Nanobody designs against a Methanothermobacter glycerophosphodiester phosphodiesterase

The target is a glycerophosphodiester phosphodiesterase from an unclassified Methanothermobacter: MLITSFYHGSLKKIKTLNENIETGAIFSCQPIKPEKLALDARADAIFPKHKFVNQKMIEKVHEHKIKIYPWTIDNPKTAKKLIKLGADGIVTNKLIGPKLHY

The starting nanobody, numbered sequentially along its chain, is: QVQLQESGGGLVQAGGSLRLSCAASGTVSGDYLMGWYRQAPGKQREWVAGIDSGGNTEYADFVKGRFTISRDNAKNTVFLQMNSLKPEDTAVYYCNRLEFIRGIFNAPWGKGTQVTVSS

Structure prediction before any mutation:
């Protein structure tokens, strides 16, 4: 079960109640220290708005075993780019799987 | 859930070859992207090569025709043939496969296989 929220303090409380619940911190900015943002929330993943995602953000969170799922991506080319950069997945509104090609 | 297992790593002399395998088990879709990535100590994880469900392939510039990605769909396995290996190819090699979860296309990672190229 994965719980995501913009309210990162709530994610931290959830982890105190049940450490087995997977959590994701949602944000729409480019944090100076994205790994610290996630660690402070005790989140297992981050869900950044896709336009703020770069290779450094992905690398920083992966160094701490934190997953990254950019949102919301409905353009197959953008999805492929972010997967090639190492994103652990993408959040999409529609079925773009058949359109993902090399 | 899809589980990925890399294999085929090892120690090889410069100029040698290795063939890596990435076996996918569990529920798999007919539409996918699978990729090979590598990470050397102290360096960034970088994309190496990819293959889609239609058999189309792409390669990073640094492979320069030395690596070939292929697949066996009957076994849900993707391969990376690595020829003309160089010491700078030393890294842990990972595979992933794009999956869909609740509006999320998830790309789970394998555990990795070590490739060491000695001079």
């Amino acid at each position: 079960m994965l719980i995501t929220s913009f309210y990162h303090g709530s994610l931290k409380k959830i982890k105190t109640l049940n450490e087995n619940i997977e959590t994701g911190a949602i944000f729409s900015c480019q944090p100076i220290k994205p790994e610290k943002l996630a660690l402070d929330a005790r989140a297992d993943a981050i869900f950044p708005k896709h336009k703020f995602v770069n290779q450094k953000m992905i690398e920083k969170v992966h160094e701490h075993k934190i997953k990254i799922y950019p949102w919301t991506i409905d353009n197959p080319k953008t999805a492929k780019k972010l997967i090639k950069l190492g994103a652990d997945g993408i959040v999409t509104n529609k079925l773009i799987g058949p359109k993902l090609h090399y | 859930q899809v589980q990925l297992q890399e294999s085929g790593g090892g120690l090889v002399q410069a100029g040698g070859s290795l063939r890596l395998s990435c076996a996918a088990s569990g529920t798999v879709s007919g539409d996918y992207l699978m990729g090979w990535y590598r990470q050397a100590p102290g360096k960034q994880r970088e994309w190496v090569a990819g293959i889609d469900s239609g058999g189309n392939t792409e390669y990073a510039d640094f492979v320069k025709g030395r690596f070939t990605i292929s697949r066996d769909n009957a076994k849900n396995t993707v391969f990376l043939q690595m020829n003309s290996l160089k010491p700078e190819d030393t890294a842990v090699y990972y595979c992933n496969r794009l999956e869909f979860i609740r509006g999320i296309f998830n790309a789970p990672w394998g555990k990795g296989t070590q490739v060491t190229v000695s001079s």

All structures and outcomes here are computed predictions, not measurements.

The first design mutates aspartate 52 to glutamate in CDR2 and glycine 103 to arginine in CDR3. It is expected to be a weaker binder. In the starting sequence, Asp52 lies against target His101 and hydrogen-bonds to the backbone of target Tyr102, while Gly103 pairs backbone to backbone with target Thr92. The variant cannot be placed reliably. Either longer side chain may disturb this close fit, and the starting sequence remains the parent.

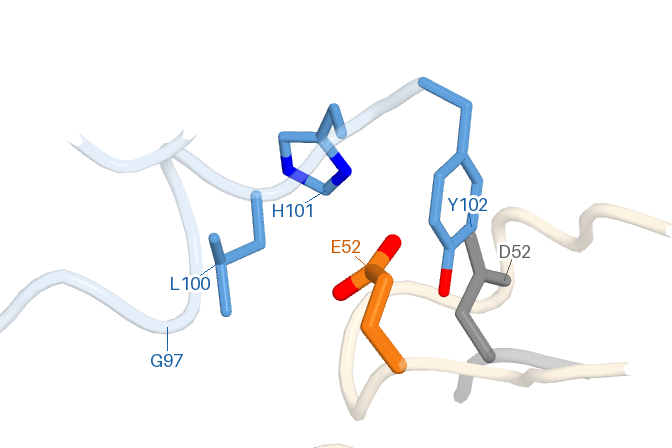
Aspartate 52 to glutamate near target His101 and Tyr102, with the old side chain gray, the new one orange and target residues blue. Throughout, dashed lines are the polar contacts of just the one model drawn; the text follows the consensus of the predictions, so the two can differ.

Mutating isoleucine 51 to leucine, asparagine 56 to lysine and isoleucine 104 to leucine is predicted to weaken binding. In CDR2, Ile51 only grazes target Tyr102, and Asn56 rests against it. CDR3's Ile104 sits on a hydrophobic patch of target Phe47, Tyr69 and Val91, where branching could matter. With no dependable model of the complex, the cause stays open. The parent sequence is kept.

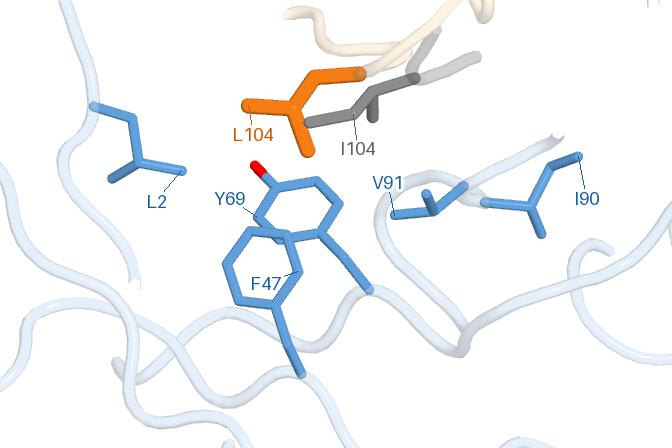
Isoleucine 104 to leucine near target Phe47, Tyr69 and Val91.

Phenylalanine 105 to glutamine, in CDR3, underperforms in silico and is dropped. Phe105 makes a backbone hydrogen bond with target Ile90, and its ring nestles among target Ile90, Thr92, Ile96, Gly97 and Leu100. The variant's position is uncertain, but a flexible polar side chain seems a poor substitute in this parent's largely nonpolar pocket.

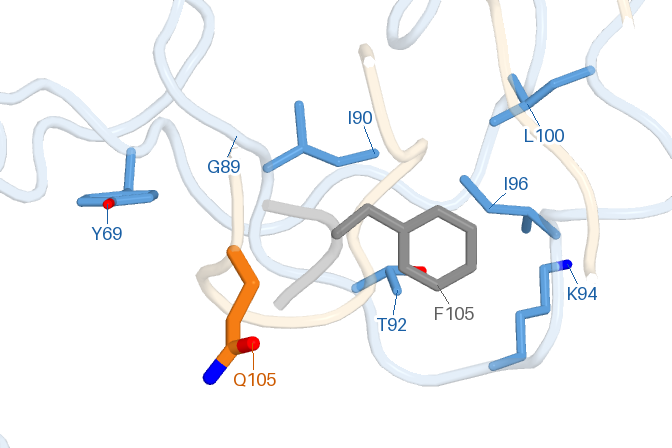
Phenylalanine 105 to glutamine, overlaid on the parent's pose, near target Ile90, Thr92, Ile96 and Leu100.

The next design combines leucine 33 to serine, threonine 57 to serine and alanine 107 to leucine, which together are expected to hurt. CDR1's Leu33 contacts target Leu100 and Tyr102, CDR2's Thr57 brushes that tyrosine, and CDR3's Ala107 pairs with the backbone of target Asp88. No clear binding mode emerges. Lost hydrophobic contact at 33 and crowding at 107 are both plausible, and none of the mutations is kept.

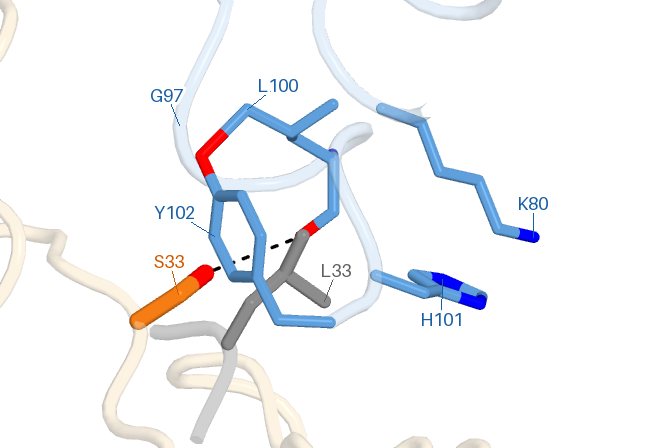
Leucine 33 to serine near target Leu100 and Tyr102.

With asparagine 56 to leucine alone, the nanobody is expected to be a weaker binder. Asn56 lies against target Tyr102, which might seem a good partner for leucine, yet the variant finds no reliable placement. That contact does not explain the result, and Asn56 stays.

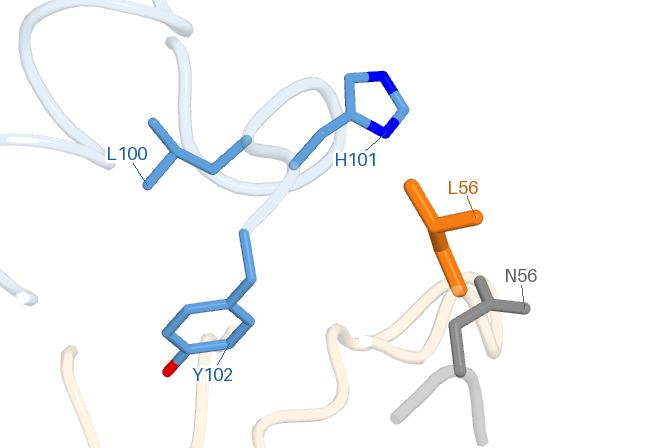
Asparagine 56 to leucine near target His101 and Tyr102.

Glycine 30 to aspartate, in CDR1, is predicted to leave binding about the same. Neither residue makes lasting contact with the target. Elsewhere, binder Ile104 loses touch with target Phe47 at no evident cost. The parent sequence is unchanged.

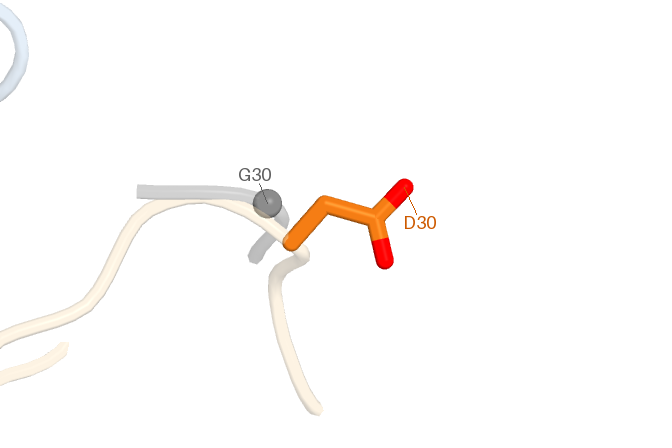
Glycine 30 to aspartate, with no target residue close enough to draw.

Glycine 103 to methionine is predicted to weaken binding. Gly103 brings its backbone close enough to hydrogen-bond with target Thr92, whereas the variant has no well-defined pose. As with arginine earlier, a long side chain may lack room or restrict the loop's shape. Glycine is retained.

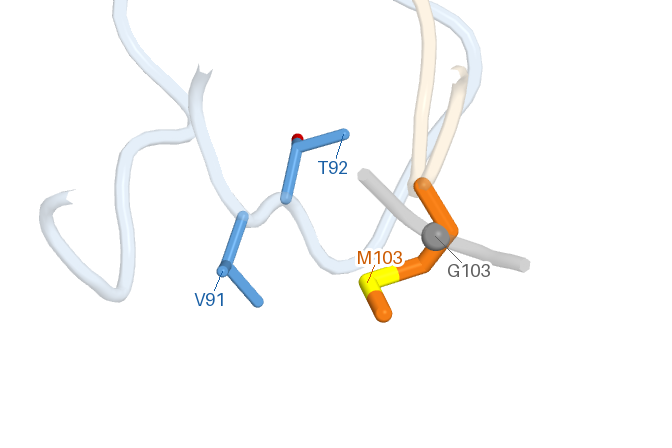
Glycine 103 to methionine, overlaid on the parent's pose, near target Val91 and Thr92.

Mutating glutamate 58 to valine in CDR2 is expected to hurt. Glu58 forms salt bridges with Lys80 and Lys84 on a target helix and also touches target Tyr102. Valine cannot pair with these charges, which probably explains why the complex is no longer modelled with confidence. The mutation is discarded.

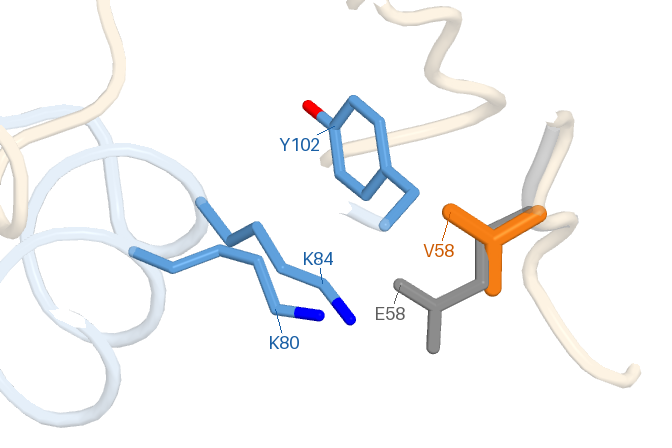
Glutamate 58 to valine, overlaid on the parent's pose, near target Lys80, Lys84 and Tyr102.

A design with glycine 30 to aspartate, phenylalanine 100 to leucine and asparagine 106 to arginine outperforms the parent sequence in silico. Asp30 stays clear of the target. In CDR3, binder Leu100 lightly touches target Gly97 and Leu100, where the phenylalanine had no stable contact. Asn106 hydrogen-bonded to target Tyr69, and Arg106 now lies against that ring and forms a salt bridge with target Glu22. The new charge pair is a plausible contributor, though it is not tested alone. All three mutations carry forward.

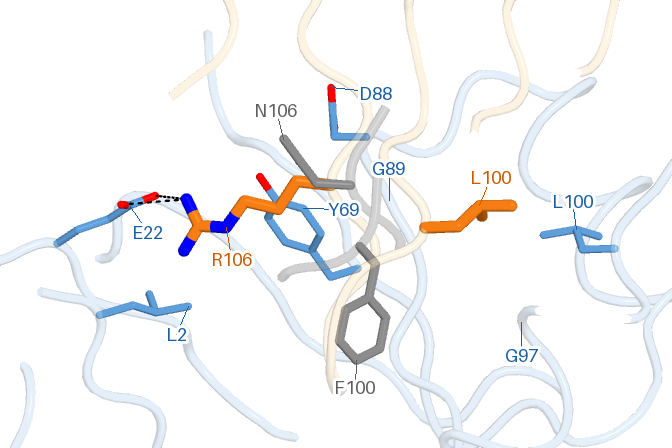
Asparagine 106 to arginine and phenylalanine 100 to leucine near target Glu22, Tyr69, Gly97 and Leu100.

Arginine 102 to proline, in CDR3, is predicted to strengthen binding. Arg102 lay against target Lys94, while proline has no persistent contact. Removing a positive charge beside a lysine may help, as may stiffening the loop. Binder Phe105 gains contact with target Ile96 and Leu100, and Arg106 trades its packing against target Tyr69 for a hydrogen bond, although Gly103 loses its bond to target Thr92. This becomes the parent sequence.

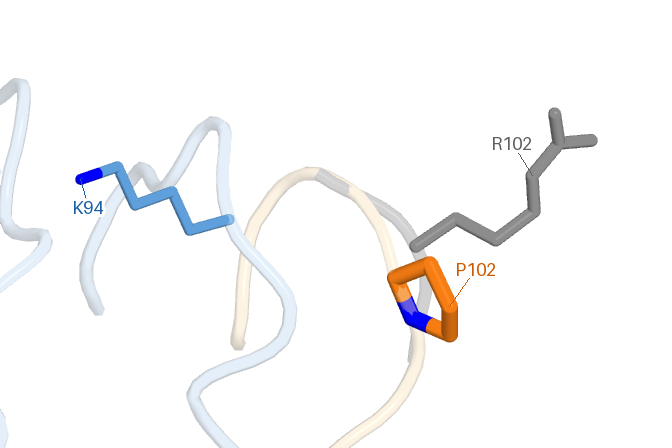
Arginine 102 to proline beside target Lys94.

Aspartate 52 to methionine with phenylalanine 105 to methionine is expected to give a much weaker binder. Met52 touches target Leu100 and His101 but lacks the aspartate's hydrogen bond to the backbone of target Tyr102. Met105 keeps most of the ring's contacts but misses target Leu100, which binder Leu33 also loses. The hold on the target's C-terminal stretch appears to loosen, and neither mutation is adopted.

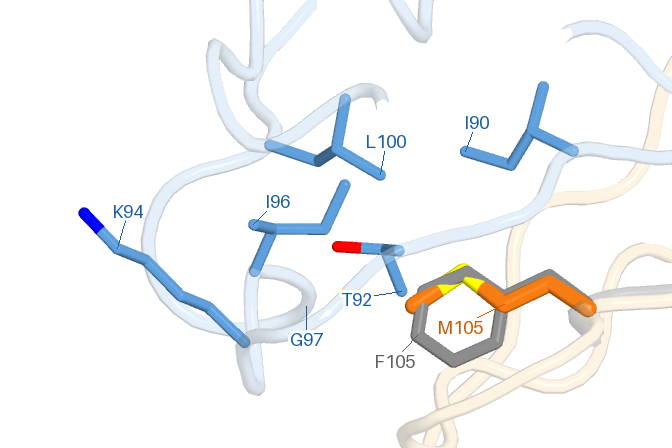
Phenylalanine 105 to methionine near target Ile90, Thr92, Ile96 and Leu100.

Together, asparagine 56 to aspartate, glutamate 58 to aspartate and phenylalanine 105 to asparagine are expected to help. The nanobody shifts on the target. Positions 56 and 58 leave target Tyr102, with Asp56 forming a salt bridge to target Lys80 and Asp58 keeping the one to target Lys84. Asn105 preserves the backbone bond to target Ile90 but gives up the ring's hydrophobic contacts, while binder Leu98 and Leu100 reach target Ile90 and Ile96, respectively. These leucines may compensate for the ring, but no single mutation can take the credit. All three enter the parent sequence.

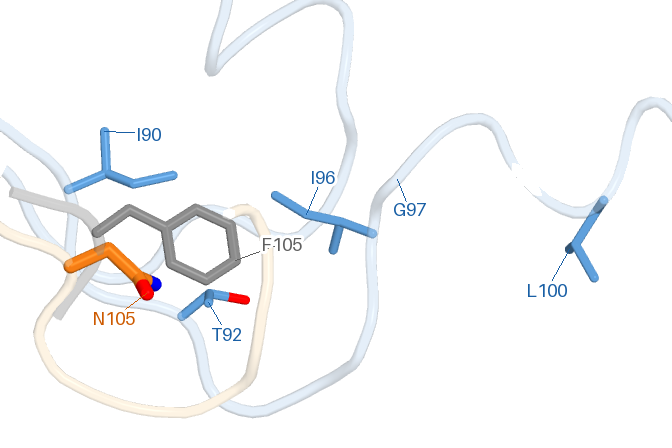
Phenylalanine 105 to asparagine near target Ile90, Thr92 and Ile96.

Methionine 34 to serine in CDR1, paired with glutamate 99 to alanine in CDR3, is expected to make a stronger binder. Neither position consistently touches the target before or after. Neighboring Leu33 gains contact with target Ile83, so the effect may be indirect. Both mutations are kept.

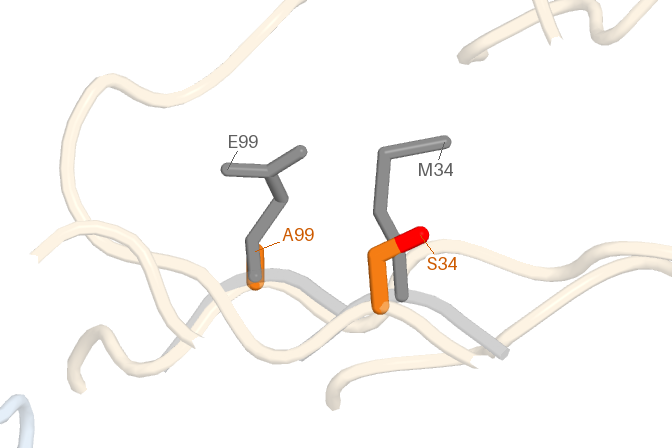
Methionine 34 to serine and glutamate 99 to alanine, with no target residue close enough to draw.

Aspartate 52 to asparagine underperforms in silico. In the current pose, Asp52 forms a salt bridge with target Lys80 and touches target Pro98. Asparagine instead hydrogen-bonds to the backbone of target Leu100, and binder Leu33 trades target Lys80 for Leu100 and Tyr102. Since the two side chains are similar in size, the charge probably matters. Asp52 stays.

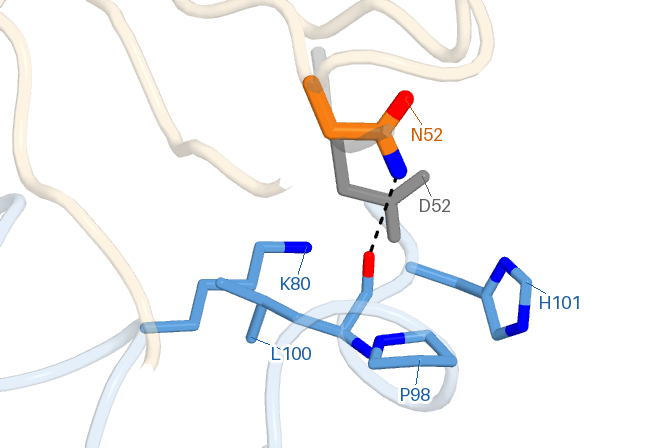
Aspartate 52 to asparagine near target Lys80, Pro98 and Leu100.

Asparagine 105 to leucine is predicted to weaken binding greatly. Leucine keeps the backbone bond to target Ile90 and adds packing against target Ile90 and Thr92. However, binder Asp31, Leu33 and Leu98 lose contact with target Gly97, Ile83 and Gly89, respectively. In the shifted pose, filling this site with a hydrophobic group may unseat the neighbors. The parent sequence stands.

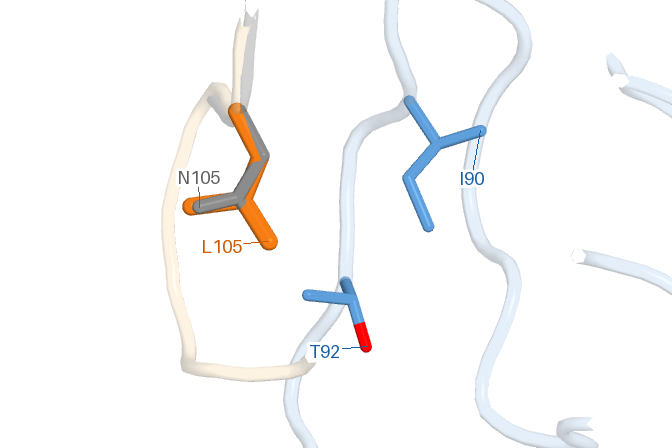
Asparagine 105 to leucine beside target Ile90 and Thr92.

A design carrying leucine 33 to aspartate, aspartate 52 to leucine and proline 102 to leucine is expected to be a far weaker binder. In the parent, Leu33 rests on target Lys80 and Ile83, Asp52 pairs with that lysine, and Pro102 now meets target Asn93, Lys94 and Leu95. The variant cannot be placed with confidence. It puts a charge at a hydrophobic contact, removes a salt bridge and frees the loop, any of which could contribute. It is set aside.

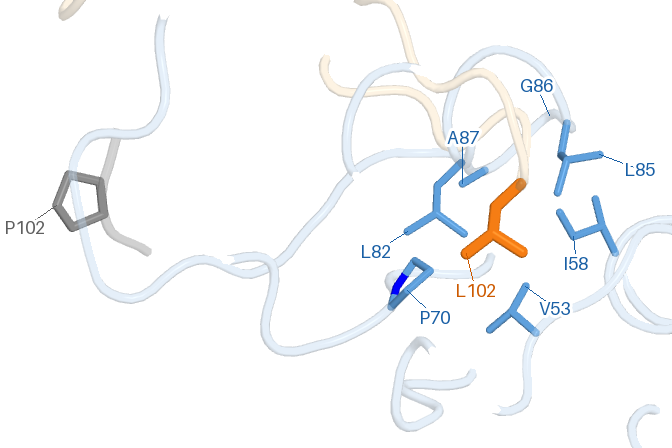
Proline 102 to leucine, overlaid on the parent's pose, with target Val53, Ile58, Pro70 and Leu82 among the residues drawn.

Leucine 33 to tyrosine is expected to hurt substantially. Tyrosine touches the same target residues, Lys80 and Ile83, while binder Leu98 loses target Gly89. The bulkier ring may alter the seating against the helix, though so small a change in contacts hardly explains the size of the effect. Leu33 is retained.

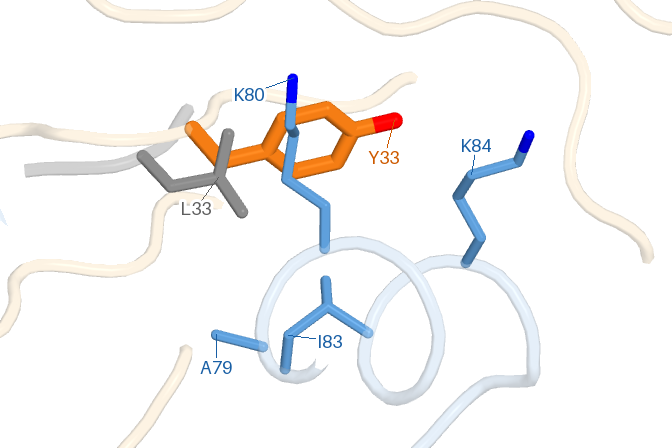
Leucine 33 to tyrosine near target Lys80 and Ile83.

Aspartate 31 to alanine, in CDR1, outperforms the parent sequence in silico. Asp31 touched target Gly97 and Lys99, whereas alanine meets target Leu95 and Gly97. Binder Leu100 gains contact with target Ile90 and a backbone hydrogen bond with target Ile96, although framework Tyr37 loses its bond to the backbone of target Ile83. A small, uncharged side chain may let the target's loop settle closer. The mutation carries forward.

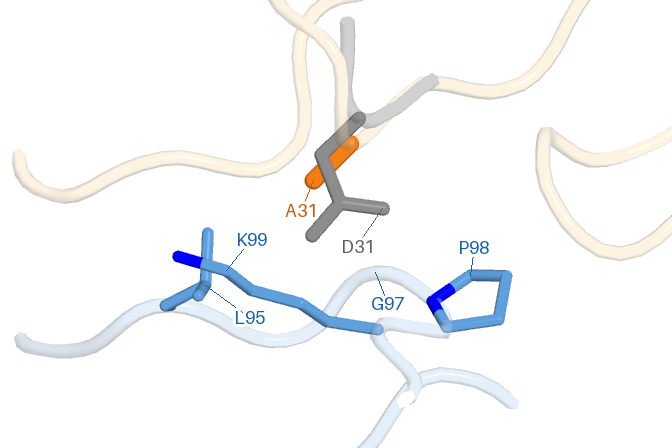
Aspartate 31 to alanine near target Leu95, Gly97 and Lys99.

Aspartate 52 to isoleucine with arginine 106 to phenylalanine is predicted to weaken binding sharply. Asp52 pairs with target Lys80 and Arg106 with target Glu22. Neither hydrophobic replacement can form a salt bridge, a likely reason the model finds no trustworthy pose. Both are discarded.

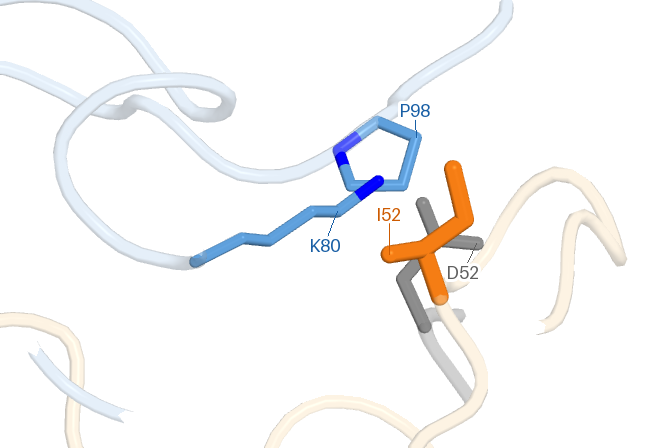
Aspartate 52 to isoleucine, overlaid on the parent's pose, near target Lys80 and Pro98.

The best design is the one that introduces Ala31. It has a confidently modelled interface and is expected to be a much stronger binder than the starting nanobody. It also carries Asp30, Ser34, Asp56, Asp58, Ala99, Leu100, Pro102, Asn105 and Arg106.

Its sequence is: QVQLQESGGGLVQAGGSLRLSCAASGTVSDAYLSGWYRQAPGKQREWVAGIDSGGDTDYADFVKGRFTISRDNAKNTVFLQMNSLKPEDTAVYYCNRLALIPGINRAPWGKGTQVTVSS

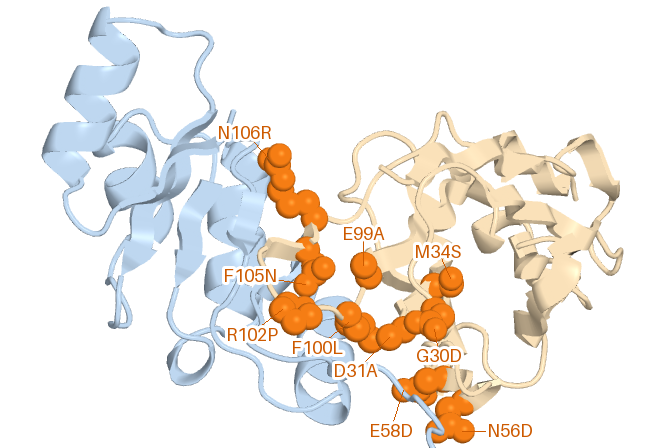
The final complex, with the target pale blue, the binder pale orange and side chains that differ from the start as orange spheres.

Against this target, the predictions favor a CDR3 whose backbone pairs through positions 103, 105 and 107 with target Thr92, Ile90 and Asp88. Hydrophobic side chains surround this pairing: binder Ile104 on target Leu2, Phe47 and Val91, binder Leu98 on target Ile83, and binder Leu100 on target Ile90 and Ile96. Short acids at 52 and 58 suit target Lys80 and Lys84, and arginine at 106 suits target Glu22 and Tyr69. The predictions also favor alanine at 31, leucine at 33, proline at 102 and glycine at 103. Position 105 depends on context, with phenylalanine preferred over glutamine in the starting pose and asparagine over leucine in the shifted one. They disfavor removing the charge at 52 or 58, adding bulk at 33 or 103, and gaining a local hydrophobic contact at the expense of its neighbors.